# Minibinder edits against a bacterial acyl-CoA thioesterase

Target, a bacterial acyl-CoA thioesterase: MKNKNSWQISSRLVKSEDLNHHGTLFAGRMTEWFVESSFAAASMLFGHPENIVCFKIHYMNFKTPIQKGDIVHIAAKVLRVGRSSFTVYAKVTTLNHPDQLAIDGVTLFVCVDKNGKKMEHGLVLDPPTDENEIKILQDLLTKKP

Starting binder, 63 residues: MSREEKLEEAIKDFKEKLREAMKEDGFSKKEVKRLIKSLIKKLYKKESDRERFLKALDEVLEE

This is the structural model for those sequences.
Amino acid sequence: MKNKNSWQISSRLVKSEDLNHHGTLFAGRMTEWFVESSFAAASMLFGHPENIVCFKIHYMNFKTPIQKGDIVHIAAKVLRVGRSSFTVYAKVTTLNHPDQLAIDGVTLFVCVDKNGKKMEHGLVLDPPTDENEIKILQDLLTKKP
Amino acid sequence: MSREEKLEEAIKDFKEKLREAMKEDGFSKKEVKRLIKSLIKKLYKKESDRERFLKALDEVLEE
Repeated sequence: MKNKNSWQISSRLVKSEDLNHHGTLFAGRMTEWFVESSFAAASMLFGHPENIVCFKIHYMNFKTPIQKGDIVHIAAKVLRVGRSSFTVYAKVTTLNHPDQLAIDGVTLFVCVDKNGKKMEHGLVLDPPTDENEIKILQDLLTKKP
Repeated sequence: MSREEKLEEAIKDFKEKLREAMKEDGFSKKEVKRLIKSLIKKLYKKESDRERFLKALDEVLEE
């Protein structure tokens, strides 16, 4: 299995059906897209999406509302792996506000066998060298939910 | 709460969070040592505080 760790990018149009009662993108729909994109990053790294399940969302920060008609741009990257786990950071910008971080967060995925039991994925990643990625991991280890 | 009581509680919380991360999130002792040692050095300017947190880290890693 090739052990390439890169940002996985996905984009979504914000449609009328995606809106909340305030007329902005509904947080539930954004969470669905966020988790799907994060899952794809883990799956692309491992190669077997059928053996990956979401274990928890550590956090999601909703920083700015997203408007109808905008294009949501989700970038997700596996920051580290455990023996059976993938820790994925994702960040969201939009076409209309490409320099504004609208959402970010961290999701934990685990590798499972056909019976749903944890199994080792066999991957090894180098530690992150990027200061922001290091800070994200440090925060996970030291901050309370 | 006194400064010392706040610090003692902070040390207790710090150790608990590291144990949870290692057990539930799958962080290895090596990862925790690397990430947290550098953080402690950046975060705590006062050497006595730094020594307290470094000792707490070592205690968790030796469990």

The site comprised a target helix carrying Leu137, Gln138 and Leu141, the tail after it, and neighboring strands carrying Lys56 and Arg80. The binder met it with two helices and their connecting loop. All structures and binding changes here are computed predictions, not observations.

Each mutant was made from the best design so far and compared with it. Edits always refer to the binder; residues numbered above 63 are the target's.

## The face around target Leu141 and Arg80

The first mutant combined D25W, F27Q and L35W. Binder Asp25 had paired with target Lys56 and bonded to Arg80, Phe27 had rested on Arg80 and Leu141, and Leu35 on Leu137, Gln138 and Leu141. Predicted binding was on par with the starting design, which was retained. The binder docked differently, with Trp25 bonded to the Thr129 backbone, Trp35 on Ile134 and Lys135, and Gln27 free, so the tie said little about the original pose.

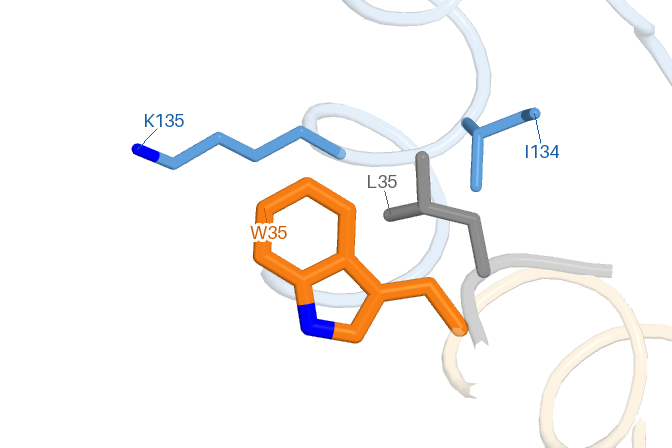
L35W near target Ile134 and Lys135, with the old binder laid onto the new pose (in close-ups, old side chains are gray, new ones orange and target residues blue). Dashes in these pictures mark polar contacts in a single prediction; the text goes by what most predictions agree on, which may be fewer bonds.

K17M and V32I changed a lysine lying along target Leu141, Thr142 and Lys143, and a valine grazing Leu141. With them, the binder may well bind far less avidly. Ile32 reached Leu141, but Met17 and binder Leu18 both lost it, perhaps a poor exchange.

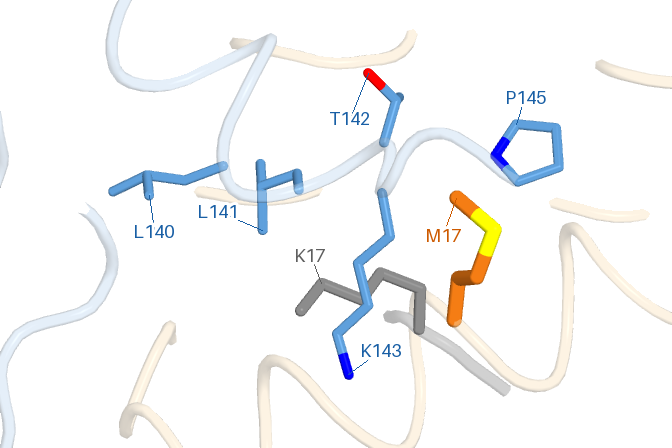
K17M beside target Leu141, Thr142 and Lys143.

E31L, R34E and L39I replaced the binder's partners for Arg80, Pro127 and Gln138, respectively. The model had this mutant binding much more loosely. Leu31 lay against Arg80, Pro127 and Leu137, Glu34 hardly reached the target, and Ile39 kept Gln138. Losing the Glu31 salt bridge may have contributed, as may a shifted pose that drew binder Lys17 and Leu18 off Leu141.

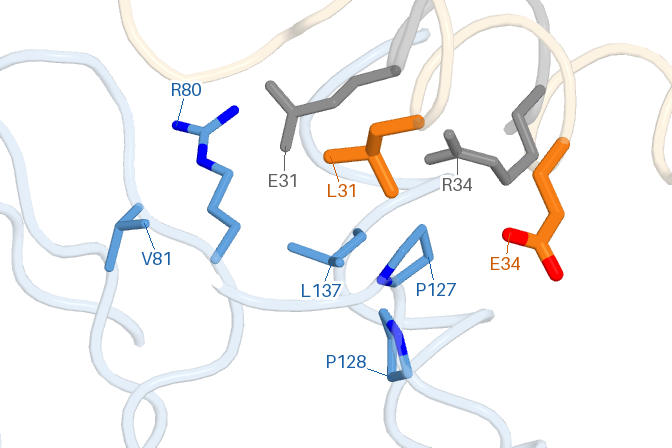
E31L and R34E near target Arg80, Pro127 and Leu137.

E31S and S38V altered the salt bridge to Arg80 and a hydrogen bond to Gln138. The predicted effect was strongly detrimental. No reliable docking emerged, plausibly because serine is uncharged and valine's side chain cannot hydrogen-bond.

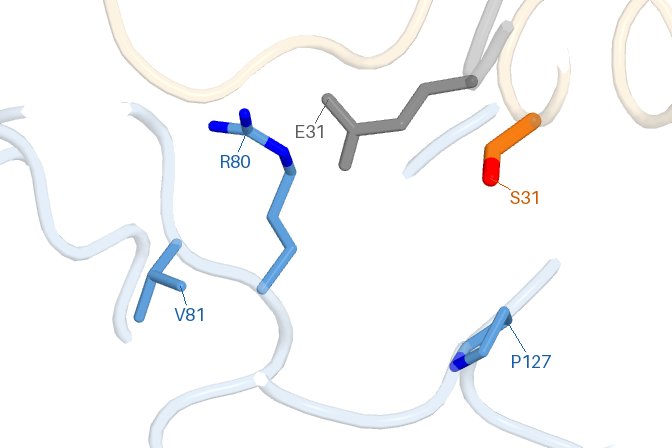
E31S laid onto the earlier pose, near target Arg80 and Pro127.

K17Q and F27E changed two binder residues that both touched Leu141. According to the model, they likely diminished binding. In a different pose, Gln17 only brushed Thr129 and Glu27 had no lasting partner. An acid was probably a poor substitute for a ring covering leucine.

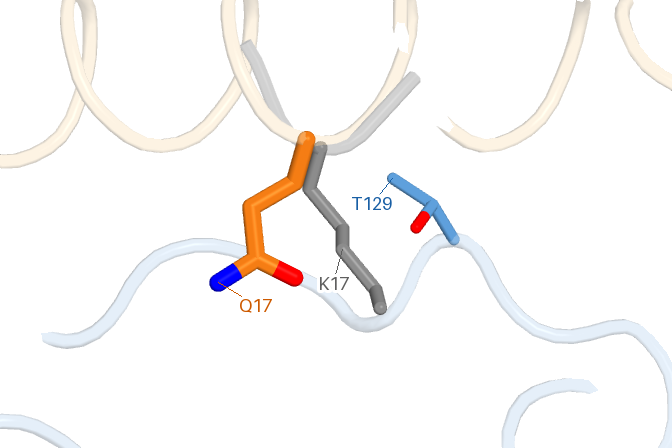
K17Q near target Thr129, with the old binder laid onto the new pose.

F14L and I36F replaced a phenylalanine skimming Thr142 and an isoleucine set against Leu141. The computed outcome was a loss. Both new side chains settled on Thr142, suggesting that this did not repay the Leu141 contact given up at position 36.

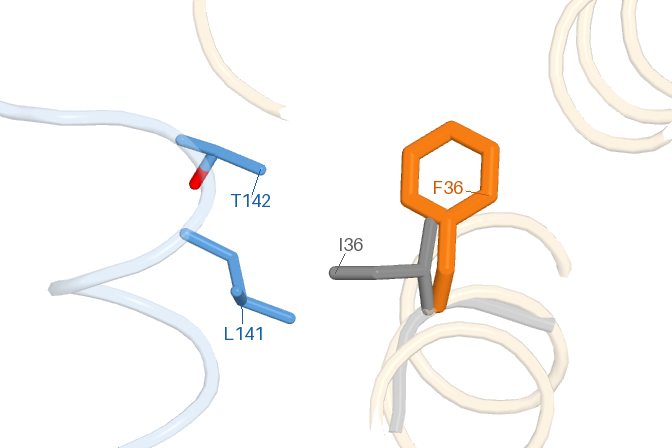
I36F beside target Leu141 and Thr142.

F14N, K17S and E31D shortened side chains facing Thr142, the Leu141–Lys143 stretch and Arg80, respectively. Predicted binding was far worse than that of the best design so far. The model could not place this mutant with confidence; reduced reach on both helices is one possible cause.

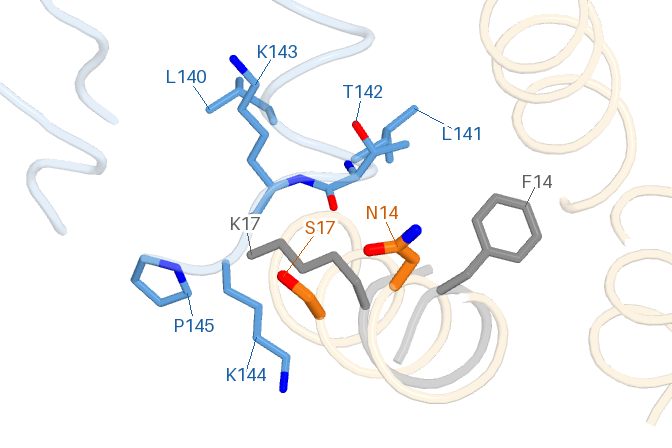
K17S and F14N laid onto the earlier pose, near target Leu141, Thr142 and Lys143.

L18F, E31Y and L35F put rings in place of the Arg80 salt bridge and two leucines touching Leu141. This binder may well bind much less avidly. Its position was again uncertain, and crowding or the lost charge could have been responsible.

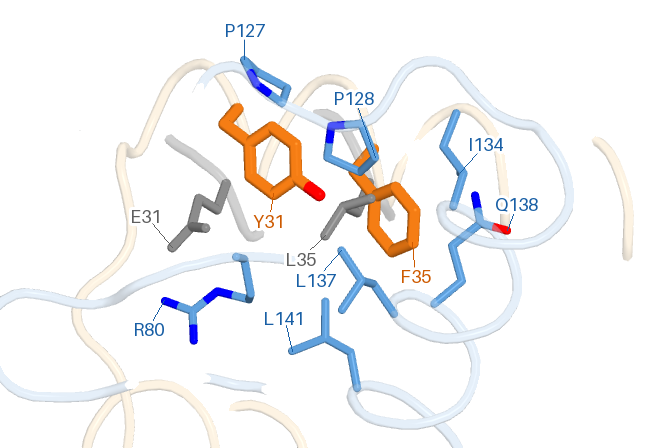
L35F and E31Y laid onto the earlier pose, near target Arg80, Leu137 and Leu141.

L18F and I36V enlarged one partner of Leu141 and trimmed another. The mutant was predicted to bind more loosely. Both replacements only grazed Leu141, suggesting that shape mattered as well as hydrophobicity.

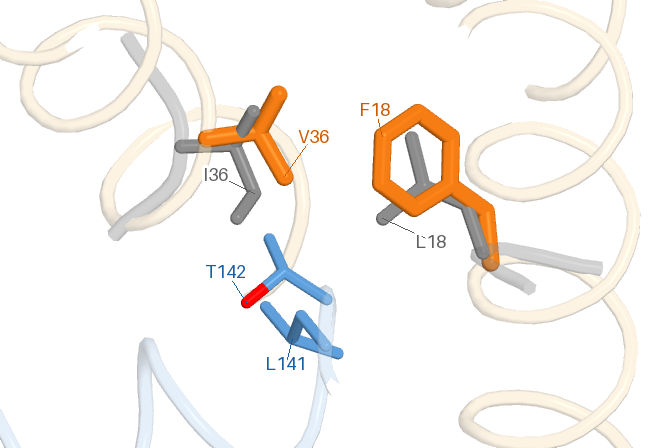
I36V and L18F near target Leu141 and Thr142.

## The target's tail and the binder's second helix

K17R and S38D changed the lysine along Leu141–Lys143 and the serine bonded to Gln138. The predicted effect was favorable, and both edits were carried forward. Arg17 lay along Thr142, Lys143 and Lys144, while Asp38 found no steady partner. Binder Asp25 traded target Lys56 for His58, and Glu24 gained target Phe55. Arginine's longer reach may have suited the tail, though neither edit was tried alone.

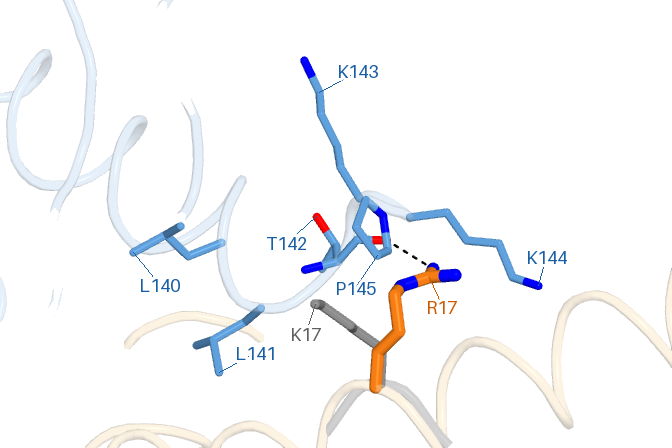
K17R along the target stretch from Leu140 to Pro145.

K37E and L43K altered two positions without lasting target contacts. From what the model said, they likely enhanced binding, and both were kept. Neither new residue engaged the target, but binder Ala21 gained Leu141 and Asp38 bonded to Gln138. Any benefit was presumably indirect; the contacts did not reveal how it arose.

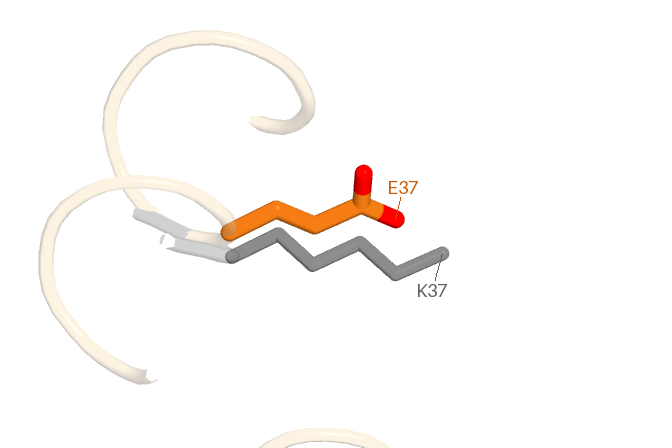
K37E, with no target residue close enough to draw.

F14L, A21V and L39Y changed residues resting, respectively, on Thr142, on Leu141, and on both Gln138 and Thr142. The computed outcome was a gain, making this the best design so far. Leu14 and Tyr39 kept those partners, while Val21 and binder Phe27 both added Leu140. Broader nonpolar cover may have helped. F14L had also appeared in a weaker mutant, so its own contribution was unclear.

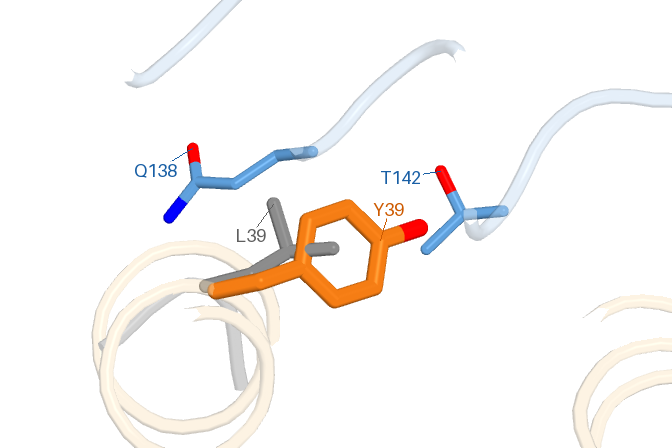
L39Y against target Gln138 and Thr142.

## The binder's loop region and flanking helices

L18V, D25L and D38Q edited a partner of Leu141, a polar hub and a hydrogen bond to Gln138. By now, binder Asp25 bonded to target His58 and Thr87, made backbone bonds with Arg80 and Ser85, and touched Leu108. Predicted binding became far worse. Gln38 kept its bond, but Val18 scarcely reached Leu141, and Leu25 retained only Ser85 and Leu108. Losing the carboxylate's hydrogen bonds probably contributed.

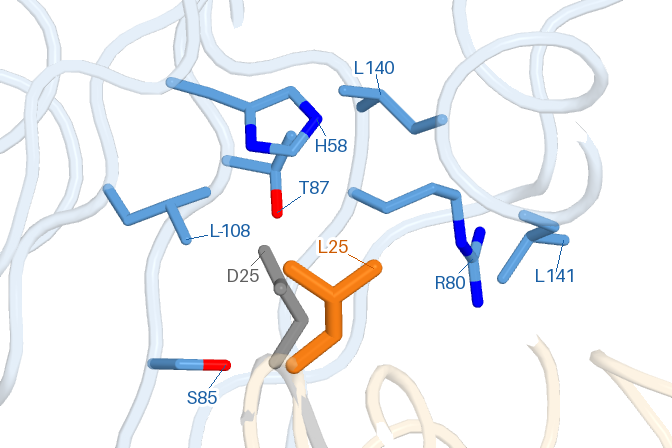
D25L among target His58, Arg80, Ser85, Thr87 and Leu108.

F27D and L35F replaced the ring covering Arg80, Leu140 and Leu141, and the leucine on Leu137, Gln138 and Leu141. With these, the binder may well bind far less avidly. Phe35 added Pro128 and Ile134, but Asp27 merely brushed Gly82, and binder Leu18 and Val21 each lost a leucine contact. The nonpolar cluster had apparently loosened.

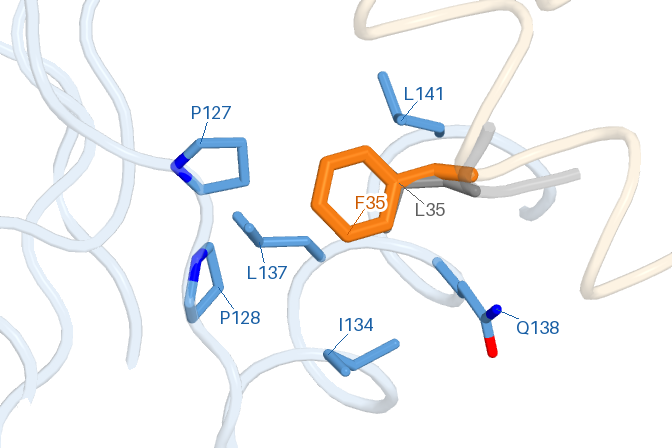
L35F near target Pro128, Ile134, Leu137 and Leu141.

E16P and G26P changed a helical residue grazing Lys144 and the loop glycine with a backbone bond to Arg80. The model had this mutant binding much more loosely. Pro26 kept that bond and Pro16 had no steady contact, while contacts from binder Leu14, Val21 and Asp25 to target Thr142, Leu140 and His58 disappeared. Proline may have distorted the helix, the turn or both.

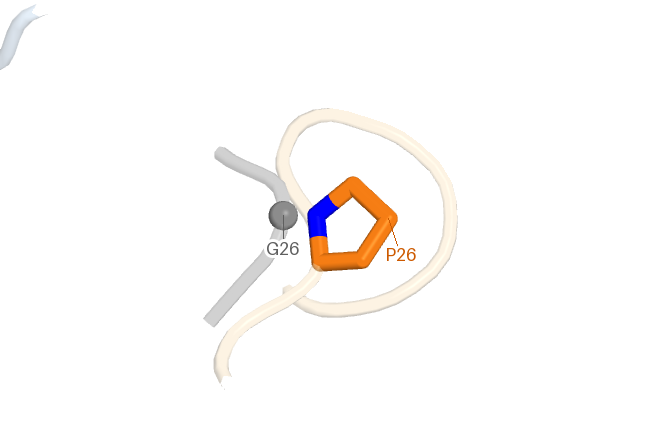
G26P, with no target residue close enough to draw.

L18F, E24K and D25E altered a Leu141 contact, a salt bridge to target Lys56 and the Asp25 network. The predicted effect was strongly detrimental. Phe18 barely met Leu141, Lys24 was unpaired, and Glu25 took over Lys56 and touched target His58 without the old hydrogen bonds. Keeping the charge at position 25 was apparently not enough to preserve its network.

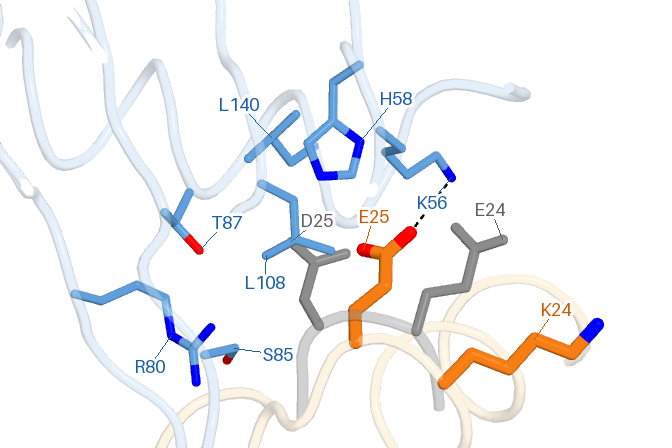
D25E and E24K near target Lys56, His58 and Thr87.

D25G and L35F removed the side chain bonded to target His58 and Thr87 and enlarged the leucine on the target helix. According to the model, they likely diminished binding. Gly25 held no contact, and Phe35 again spread to Pro128 and Ile134. That spread and a new salt bridge from binder Lys42 to Glu131 seemingly could not offset the lost network and thinner packing on Leu140–Thr142.

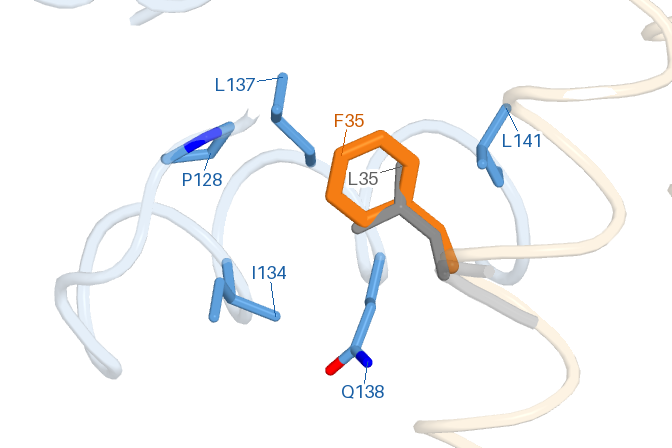
L35F beside target Pro128, Ile134, Gln138 and Leu141.

R17K and D25K changed the Asp25 hub and an arginine that now bonded to the Leu140 and Lys143 backbones and lay on Thr142, Lys143 and Pro145. The computed outcome was a large loss. Lys17 kept only the Lys143 backbone bond of the two, Lys25 found no partner, and binder Glu24 lost target Lys56. A positive charge near Lys56 and Arg80 was probably unwelcome.

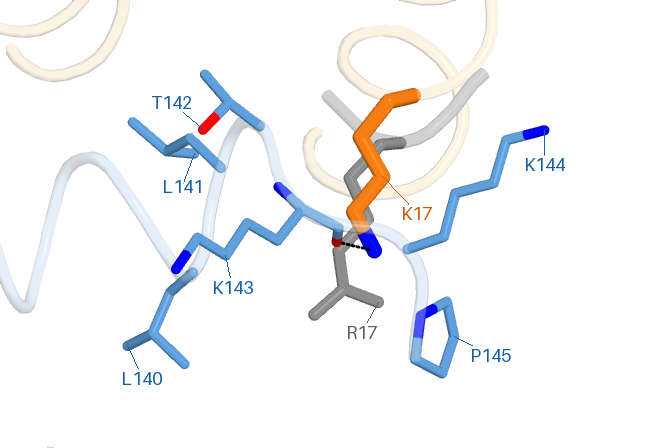
R17K along target Leu140, Thr142, Lys143 and Pro145.

F27Q and L35Y replaced two nonpolar partners of Leu141. Predicted binding was far worse than that of the best design so far. Tyr35 kept the old contacts and added Ile134. Gln27 bonded to Arg80 but left both target leucines, and binder Leu18 also lost Leu141, suggesting that a hydrogen bond could not replace the ring's cover in this pose.

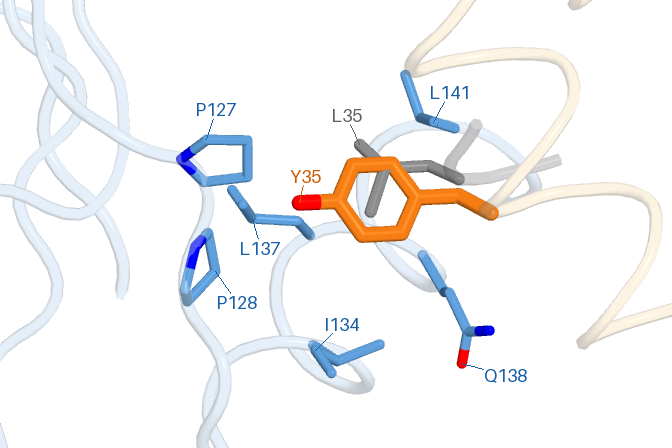
L35Y near target Ile134, Leu137, Gln138 and Leu141.

## What the predictions favor

The best design overall carried F14L, K17R, A21V, K37E, S38D, L39Y and L43K. It was predicted to bind far better than the start, with a confidently modelled interface.

Final binder: MSREEKLEEAIKDLKERLREVMKEDGFSKKEVKRLIEDYIKKKYKKESDRERFLKALDEVLEE

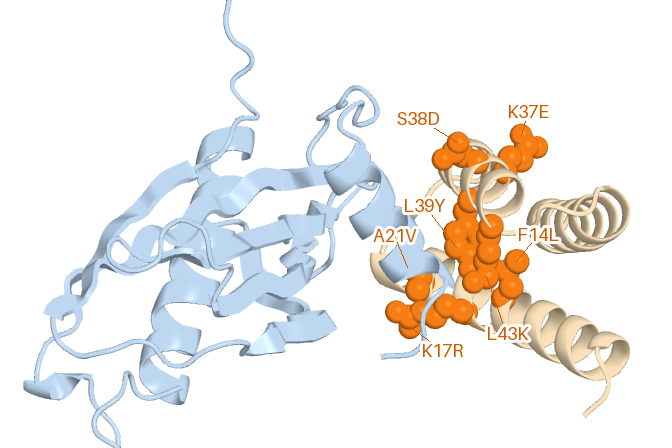
The final complex, with the target pale blue, the binder pale orange and side chains that differ from the start as orange spheres.

Because edits came in groups, single-position preferences are inferences. The predictions favored a closely fitted nonpolar cluster around target Leu140 and Leu141, made of binder Leu18, Val21, Phe27, Leu35 and Ile36. Binder Leu14 and Tyr39 extended it over Thr142.

Around that cluster, they favored specific polar partners: a short acid at binder position 25 for target His58 and Thr87, glutamates at 24 and 31 for target Lys56 and Arg80, arginine at 17 for the tail's backbone, and a hydrogen-bonding side chain at 38 for Gln138.

Changes to avoid, on this evidence, were polar residues at binder position 27, rings at 18, 35 or 36, trimming Leu18 or Ile36, replacing Asp25 or Glu31, and prolines in the first helix or loop. No mutant containing any of these improved predicted binding, even when it gained new contacts.